Interviewer: The target is copper resistance protein C from Dyella: MSLRHHFGTFLIAAACTVASLSASAHAILIDSTPKLNDTVSAGHVDMVFTYNSKIDQHRSRIVLVKEDKSETVLTIAANNTKPNELDTHADLTPGTYTIRWQALALDGHITRGDVPFTVTP

The starting minibinder is: SEAERRAEIQREIAITKQAISTLVAMLDFVRLLQREAAEEGAPQAERDEYDFQERAIDDAIERLLNRAWSLEDQLQ

Computed backbone of the complex, before any changes:
Amino acid sequence: MSLRHHFGTFLIAAACTVASLSASAHAILIDSTPKLNDTVSAGHVDMVFTYNSKIDQHRSRIVLVKEDKSETVLTIAANNTKPNELDTHADLTPGTYTIRWQALALDGHITRGDVPFTVTP
Amino acid sequence: SEAERRAEIQREIAITKQAISTLVAMLDFVRLLQREAAEEGAPQAERDEYDFQERAIDDAIERLLNRAWSLEDQLQ
């Protein structure tokens, strides 16, 4: 058995060990409009979700959850100048809402979160 | 039990996330092959095969993202 075979076996075991210890903290939401627990005016609401790293804007998801728990998937606009942001919008009547988001980081990790907010007349 | 149900769902989420990560890496590699084939003027059959692989991997990623979303909803 040559040294190369033992060296190769050791590297594979080390890679598996490192993979087992990997942390999954990619694509953290660092700012949003509406902000957490914000109050905004009814009508056309522009929304921006800002992450600490680049995200796949096409494969990420923004869902609007209404008071009656119904869900609407919002359309995300591509933003080539700010690849760490998800831009969307909705026409909202007064009420309590939650944005549920799922971001896909460019390395394939997904993260999720919620942003509750209120809409007033 | 509820604890057993939640543990099974969490296990499925982990598997799904790992599959997504793997497929994203595979998609990056296929896109590299597409670029090289285009630059070298490779035969159309070769370029069509890479395009087919890209579409298949992209569809699989989308299905797994939807599955991940659904699985997380079951933990709410």
């Amino acid at each position: 058995m040559s040294l190369r075979h033992h060296f190769g076996t050791f590297l594979i075991a080390a890679a598996c060990t490192v993979a087992s210890l990997s942390a999954s903290a990619h694509a953290i939401l660092i700012d949003s409009t509406p902000k957490l627990n914000d109050t905004v005016s009814a009508g056309h609401v522009d929304m921006v979700f800002t992450y600490n790293s680049k995200i796949d804007q096409h494969r990420s998801r923004i869902v609007l959850v209404k008071e009656d728990k119904s869900e609407t998937v919002l359309t995300i606009a591509a933003n080539n100048t700010k690849p760490n942001e998800l831009d969307t919008h909705a026409d909202l009547t007064p009420g309590t809402y939650t944005i549920r988001w799922q971001a896909l980081a460019l390395d394939g990790h997904i993260t999720r979160g919620d942003v509750p907010f209120t809409v007033t007349p | 039990s509820e604890a057993e149900r939640r543990a099974e769902i969490q296990r499925e989420i982990a598997i799904t996330k790992q599959a997504i990560s793997t497929l994203v890496a595979m998609l990056d590699f296929v896109r590299l092959l597409q670029r090289e084939a285009a630059e070298e003027g490779a035969p159309q059959a070769e370029r069509d095969e890479y395009d087919f692989q890209e579409r298949a991997i992209d569809d699989a990623i989308e299905r797994l993202l939807n599955r991940a979303w659904s699985l997380e909803d079951q933990l709410q």

How does it sit?

Designer: Two helices lie against the target's strands and neighbouring loops. On the first, K17 and V24 touch target I110 and G108. On the second, L65 and W69 rest on the strands, while D58 and D73 form salt bridges with target R59 and R100. All structures and binding changes here are computational predictions, not observations. Each design makes replacements in the parent sequence, the best binder so far.

Interviewer: Would the binder bind better or worse after W69F?

Designer: Worse, by prediction. W69 spans target R61, V63, R100, Q102 and R112. The variant has no reliable pose, but phenylalanine's smaller ring presumably covers less of that surface.

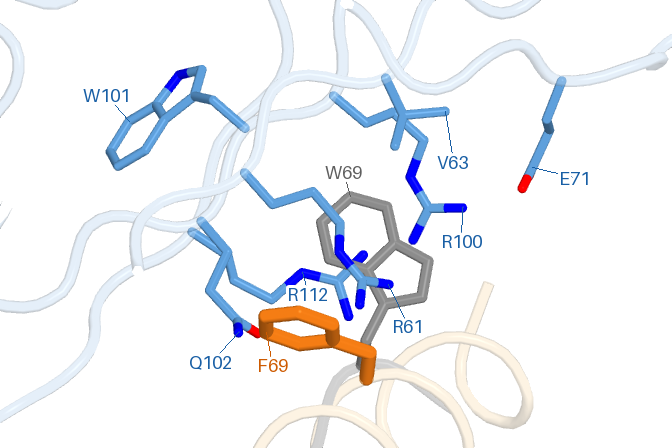
W69F laid onto the parent's pose near target R61, V63 and R100, with the old side chain gray, the new orange and target residues blue. The close-ups each come from a single predicted structure, whose polar contacts are dashed; the discussion ignores those that don't recur across predictions.

Interviewer: Would I regret ordering I20L, D58L, L65G and D73N?

Designer: Probably; predicted binding is far worse. The pose is uncertain, but both salt-bridging acids are gone, along with the leucine against target R59 and L104. Glycine may also loosen the second helix.

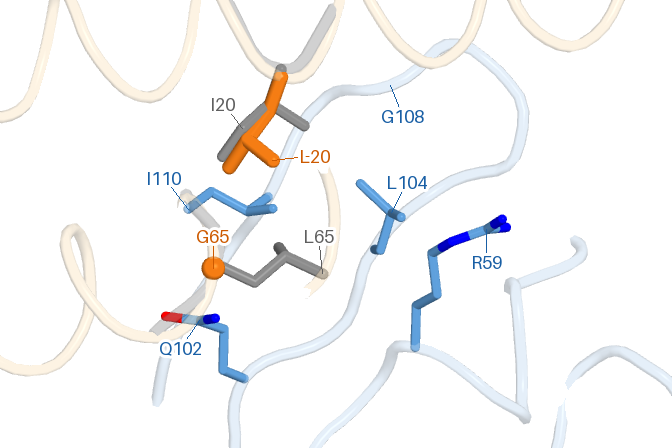
L65G and I20L laid onto the parent's pose near target R59, L104 and I110.

Interviewer: Would W69L with D73Q bind any differently?

Designer: Yes, far more weakly in the model. No dependable pose emerges. Losing both the broad ring and the charge paired with target R100 plausibly undermines this end of the helix.

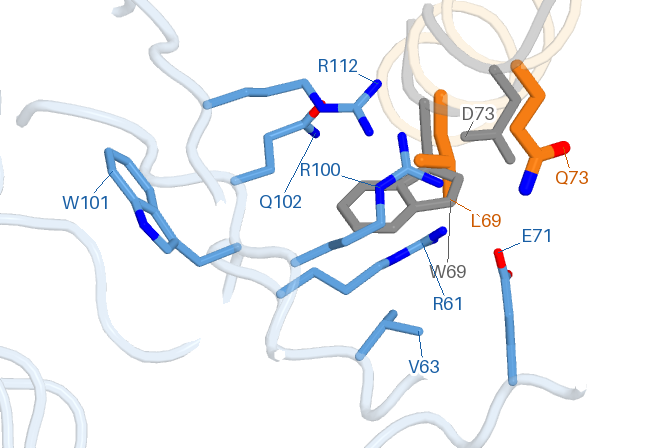
W69L and D73Q laid onto the parent's pose near target V63, E71 and R100.

Interviewer: How does S21Q with V24S compare with the parent sequence?

Designer: Its predicted affinity falls short. S21 grazes target D107 and G108, and V24 rests on that glycine. Serine may cover it less well, though the variant's placement is unresolved.

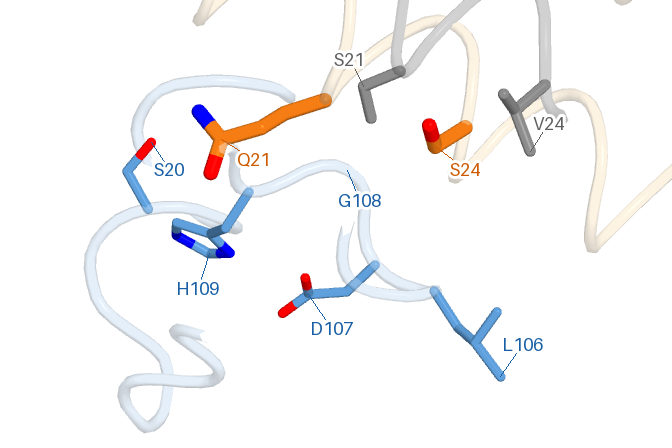
S21Q and V24S near target D107, G108 and H109.

Interviewer: Does S21V reduce the binder's hold?

Designer: No, the predicted hold becomes far firmer. Where serine only skims the surface, valine settles against target G108 and H109, and binder I20 also gains contact with that glycine. Glycine leaves its backbone exposed, which probably suits a compact nonpolar neighbour. S21V joins the parent sequence.

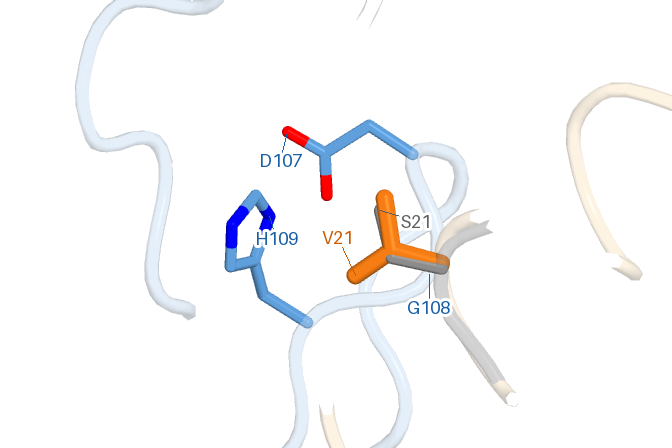
S21V near target D107, G108 and H109, with the old binder laid onto the new pose.

Interviewer: Better or worse after Q18E and A68L?

Designer: Worse, the model suggests. Position 18 makes no lasting contact either way. L68 reaches target I110, but the binder shifts, separating K17 from that residue and L65 from target L104. The added bulk may displace useful packing.

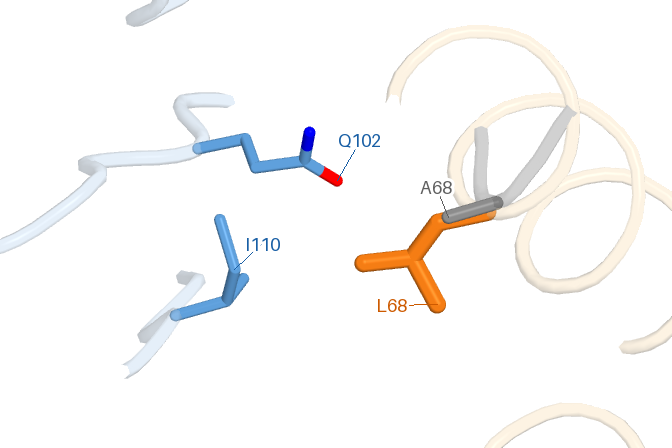
A68L near target Q102 and I110.

Interviewer: Is K17E with E72N an order I'd regret?

Designer: No, predicted binding improves. E17 keeps the contact with target I110 and adds a salt bridge to target R112, which N72 still touches. The binder shifts, and its E40 pairs with target R4. Better charge matching is a plausible reason, though neither replacement is isolated. Both carry forward.

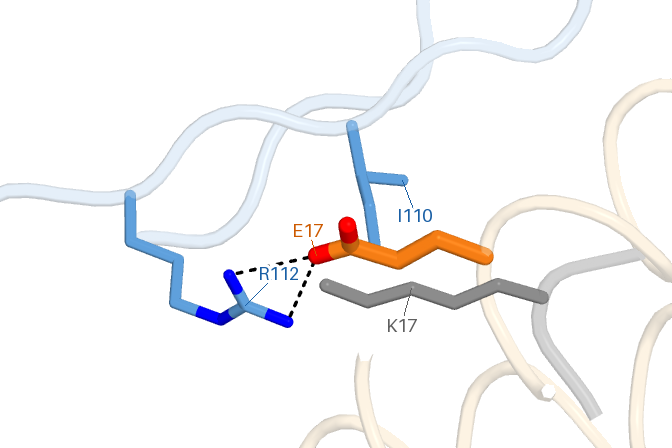
K17E near target I110 and R112.

Interviewer: Would A25G, D28K, R31E and E62M change the binding?

Designer: Yes, it is expected to strengthen. K28 hydrogen-bonds to the backbone of target L106, which aspartate only brushed. R31E removes a positive charge near target R59, and M62 lies against that arginine. G25 makes no stable contact. The credit can't be divided, and all four enter the parent sequence.

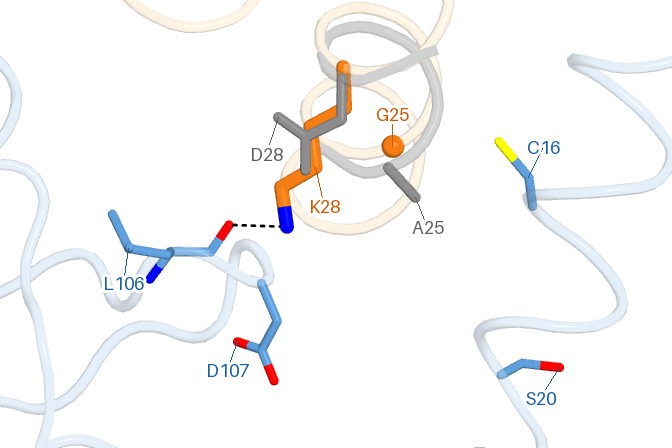
D28K and A25G near target C16, L106 and D107.

Interviewer: How does a design with F29V, Y50F, L65Q and A68Q compare?

Designer: It falls far short in predicted affinity. Position 29 loses target L11, and Q65 exchanges leucine's packing for a hydrogen bond to target R59's backbone. Q68 reaches target I110, but the pose moves and binder E17 loses its salt bridge. The lost nonpolar contacts probably contribute.

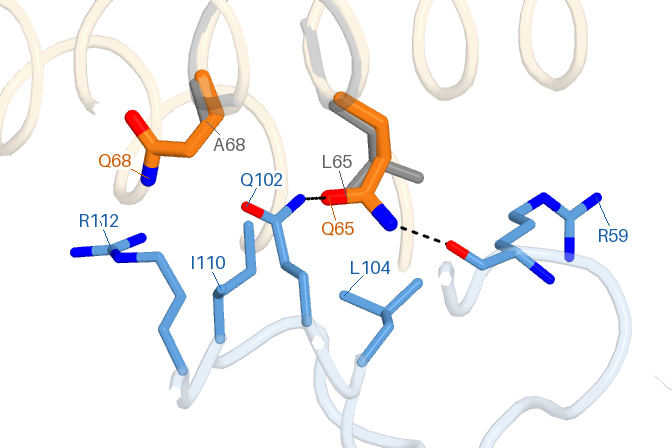
L65Q and A68Q near target R59, L104 and I110.

Interviewer: Do T22I, K28D, W69L and N72Y loosen the hold?

Designer: Yes, greatly, by prediction. In a shifted pose, position 22 leaves target C16, position 28 loses its hydrogen bond, and L69 misses target R100 and W101. Y72 reaches that arginine, apparently without compensating.

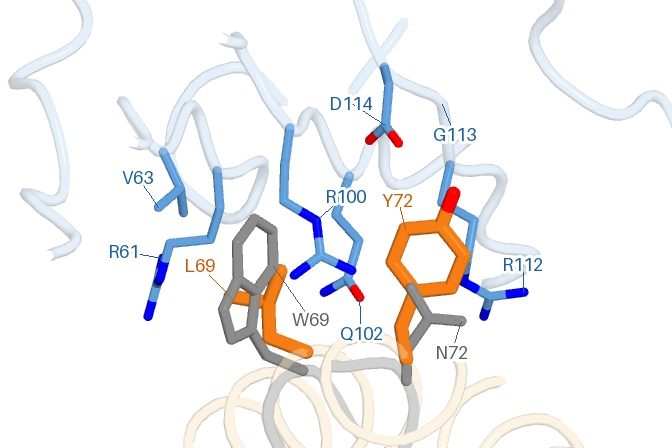
W69L and N72Y near target V63, R100 and R112.

Interviewer: Better or worse with V21D, K28D, L65A and N72Y?

Designer: Far worse in the model, with no trustworthy pose. V21D puts charge at a nonpolar contact, K28D removes a hydrogen-bond donor, and L65A shortens the side chain meeting target L104. Any of these could contribute.

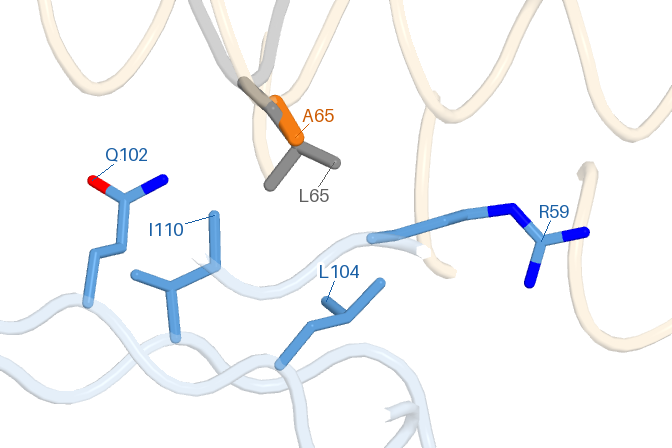
L65A near target R59, Q102 and L104.

Interviewer: Would I regret E46W, I61Y, A68W and W69D?

Designer: Probably; computed binding drops sharply. D69 forms salt bridges with target R100 and R112, and Y61 and W68 add packing. However, the binder moves, W46 leaves target R4 and H5, and M62 and L65 leave target R59. The new contacts seem a poor exchange for the original fit.

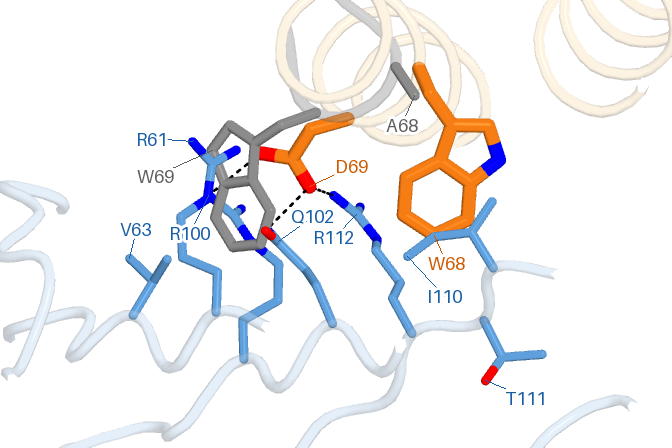
W69D and A68W near target R100, I110 and R112.

Interviewer: Would L27F with L65K bind differently?

Designer: Yes, far more weakly, the prediction says. L27 only brushes target R59, while L65 rests against it. The variant can't be placed confidently, but lysine would bring positive charge beside that arginine.

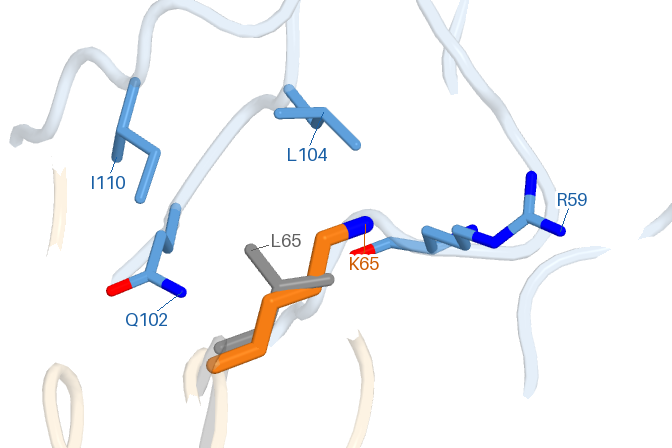
L65K laid onto the parent's pose near target R59, Q102 and L104.

Interviewer: How does V24P measure up?

Designer: Its modelled affinity is lower. Proline still touches target G108, but binder V21 loses that contact and K28 loses its hydrogen bond. Lacking an amide hydrogen, proline may distort the first helix and unsettle its neighbours.

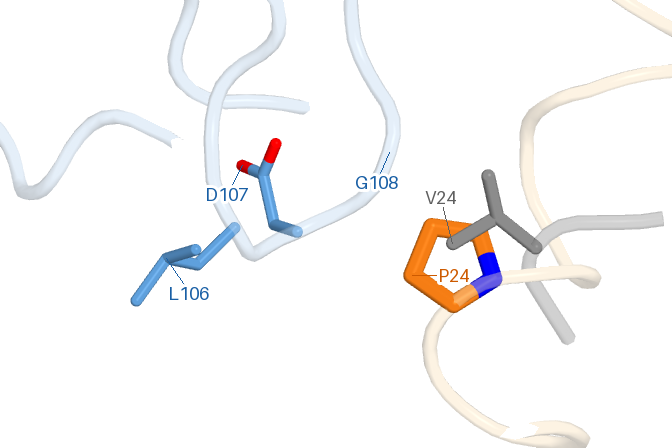
V24P near target L106, D107 and G108.

Interviewer: Does L65R weaken the hold?

Designer: Yes, the predicted hold is much reduced. Arginine hydrogen-bonds to the backbone of target R59 and S60, but gives up target L104 and sits near target R61. Lost hydrophobic contact and charge repulsion probably outweigh the new bonds.

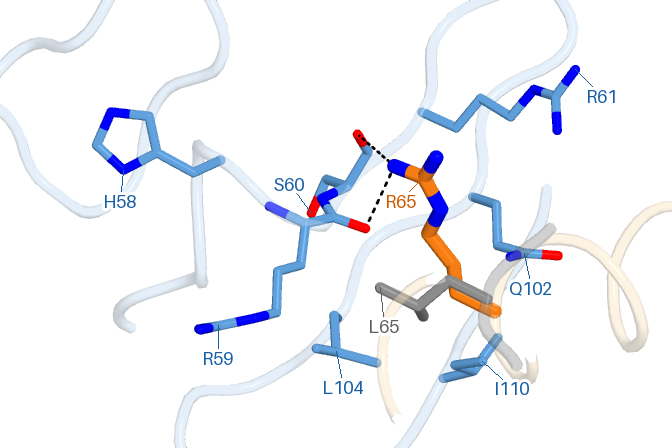
L65R near target R59, S60, R61 and L104.

Interviewer: Better or worse after E46L?

Designer: Neither; predicted binding is similar. Leucine keeps contact with target H5 but loses the salt bridge to target R4, suggesting that this pair adds little. The parent sequence keeps E46.

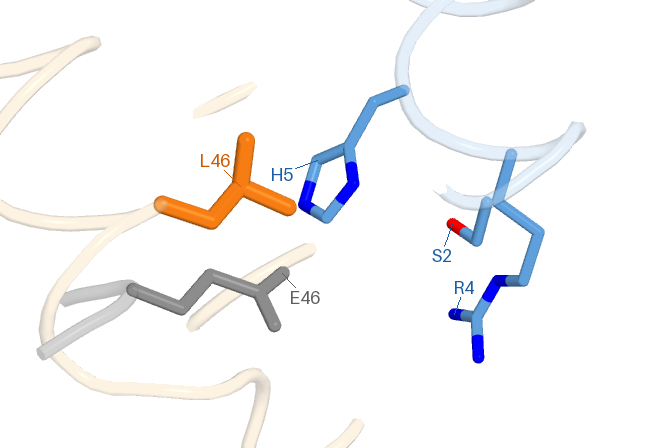
E46L near target S2, R4 and H5.

Interviewer: Would I regret ordering V21A with E40I?

Designer: Probably; binding is expected to weaken. Alanine only grazes target G108 and loses target H109, I40 cannot pair with target R4, and the pose shifts. This fits valine's apparent value at 21, although either replacement could be responsible.

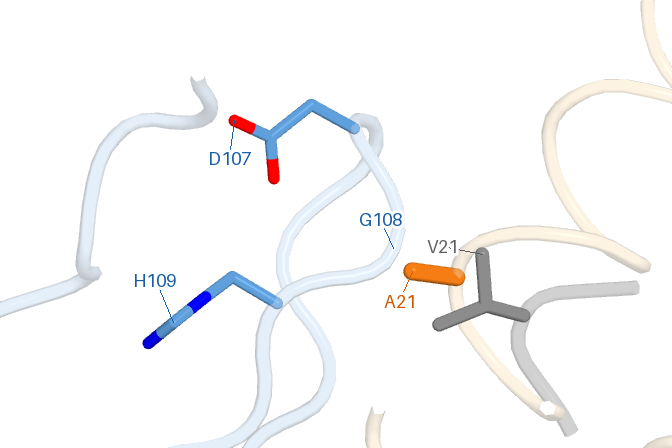
V21A near target D107, G108 and H109.

Interviewer: Would I9V, V21S, V24F and W69L alter the binding?

Designer: Yes, it is predicted to be far weaker. Position 9 stays off the interface, and F24 gains contacts, including target L104 and L106. But S21 loses valine's packing, L69 covers less than tryptophan, and in the shifted pose binder L65 leaves target L104. Those losses probably dominate.

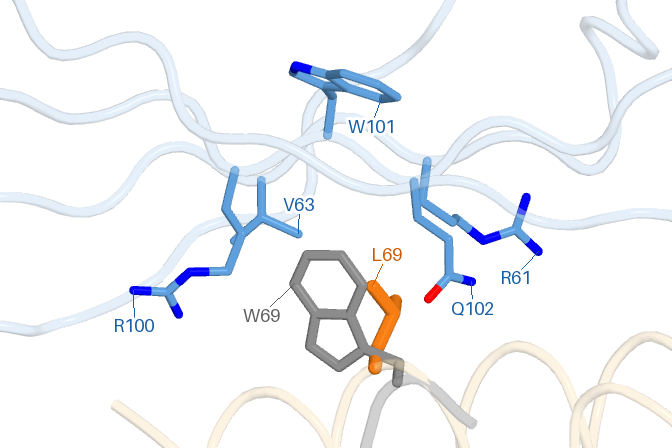
W69L near target R61, V63, R100 and W101.

Interviewer: How does a design with M26I, K28L, L65R and A68I compare?

Designer: Far below the parent sequence in predicted affinity. There is no credible pose to interpret. L65R is already very unfavorable alone, and L28 cannot make lysine's hydrogen bond to target L106. The effects of the other two are unclear.

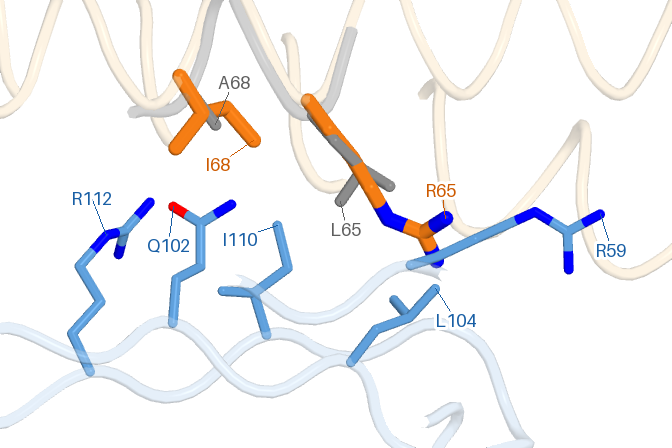
L65R and A68I laid onto the parent's pose near target R59, L104 and I110.

Interviewer: Which design comes out best overall?

Designer: The one carrying K17E, S21V, A25G, D28K, R31E, E62M and E72N. It has a confidently modelled interface and far better predicted binding than the start. Its sequence is: SEAERRAEIQREIAITEQAIVTLVGMLKFVELLQREAAEEGAPQAERDEYDFQERAIDDAIMRLLNRAWSLNDQLQ

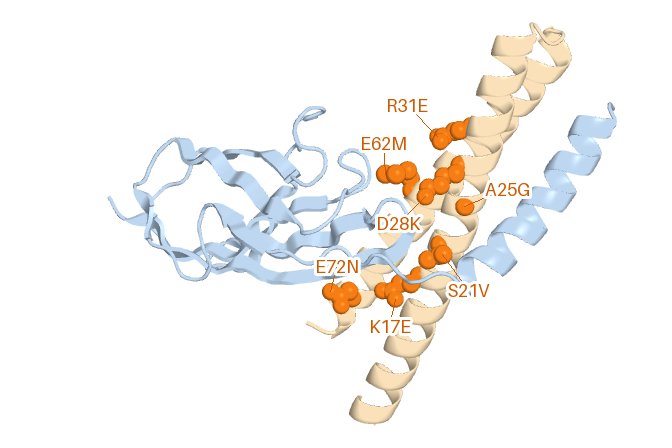
The final complex, with the target pale blue, the binder pale orange and side chains that differ from the start as orange spheres.

Interviewer: What does this target want from a binder?

Designer: The predictions favor three nonpolar anchors: a compact valine at 21 against target G108 and H109, a leucine at 65 against target R59 and L104, and a broad tryptophan at 69 across the strands around target V63 and R100. Valine at 24 adds cover over target G108.

Around these, they favor side chains suited to an arginine-rich face: an acid at 17 for target R112, acids kept at 58 and 73, methionine at 62 and no positive charge at 31. Lysine at 28 supplies a hydrogen bond to the target's loop. These preferences are less certain, because they come from combined replacements. Position 46 accepts either glutamate or leucine.

The predictions argue against shrinking the anchors, putting positive charge at 65 or placing proline at 24, and against adding bulk that wins new contacts while pulling the anchors out of place.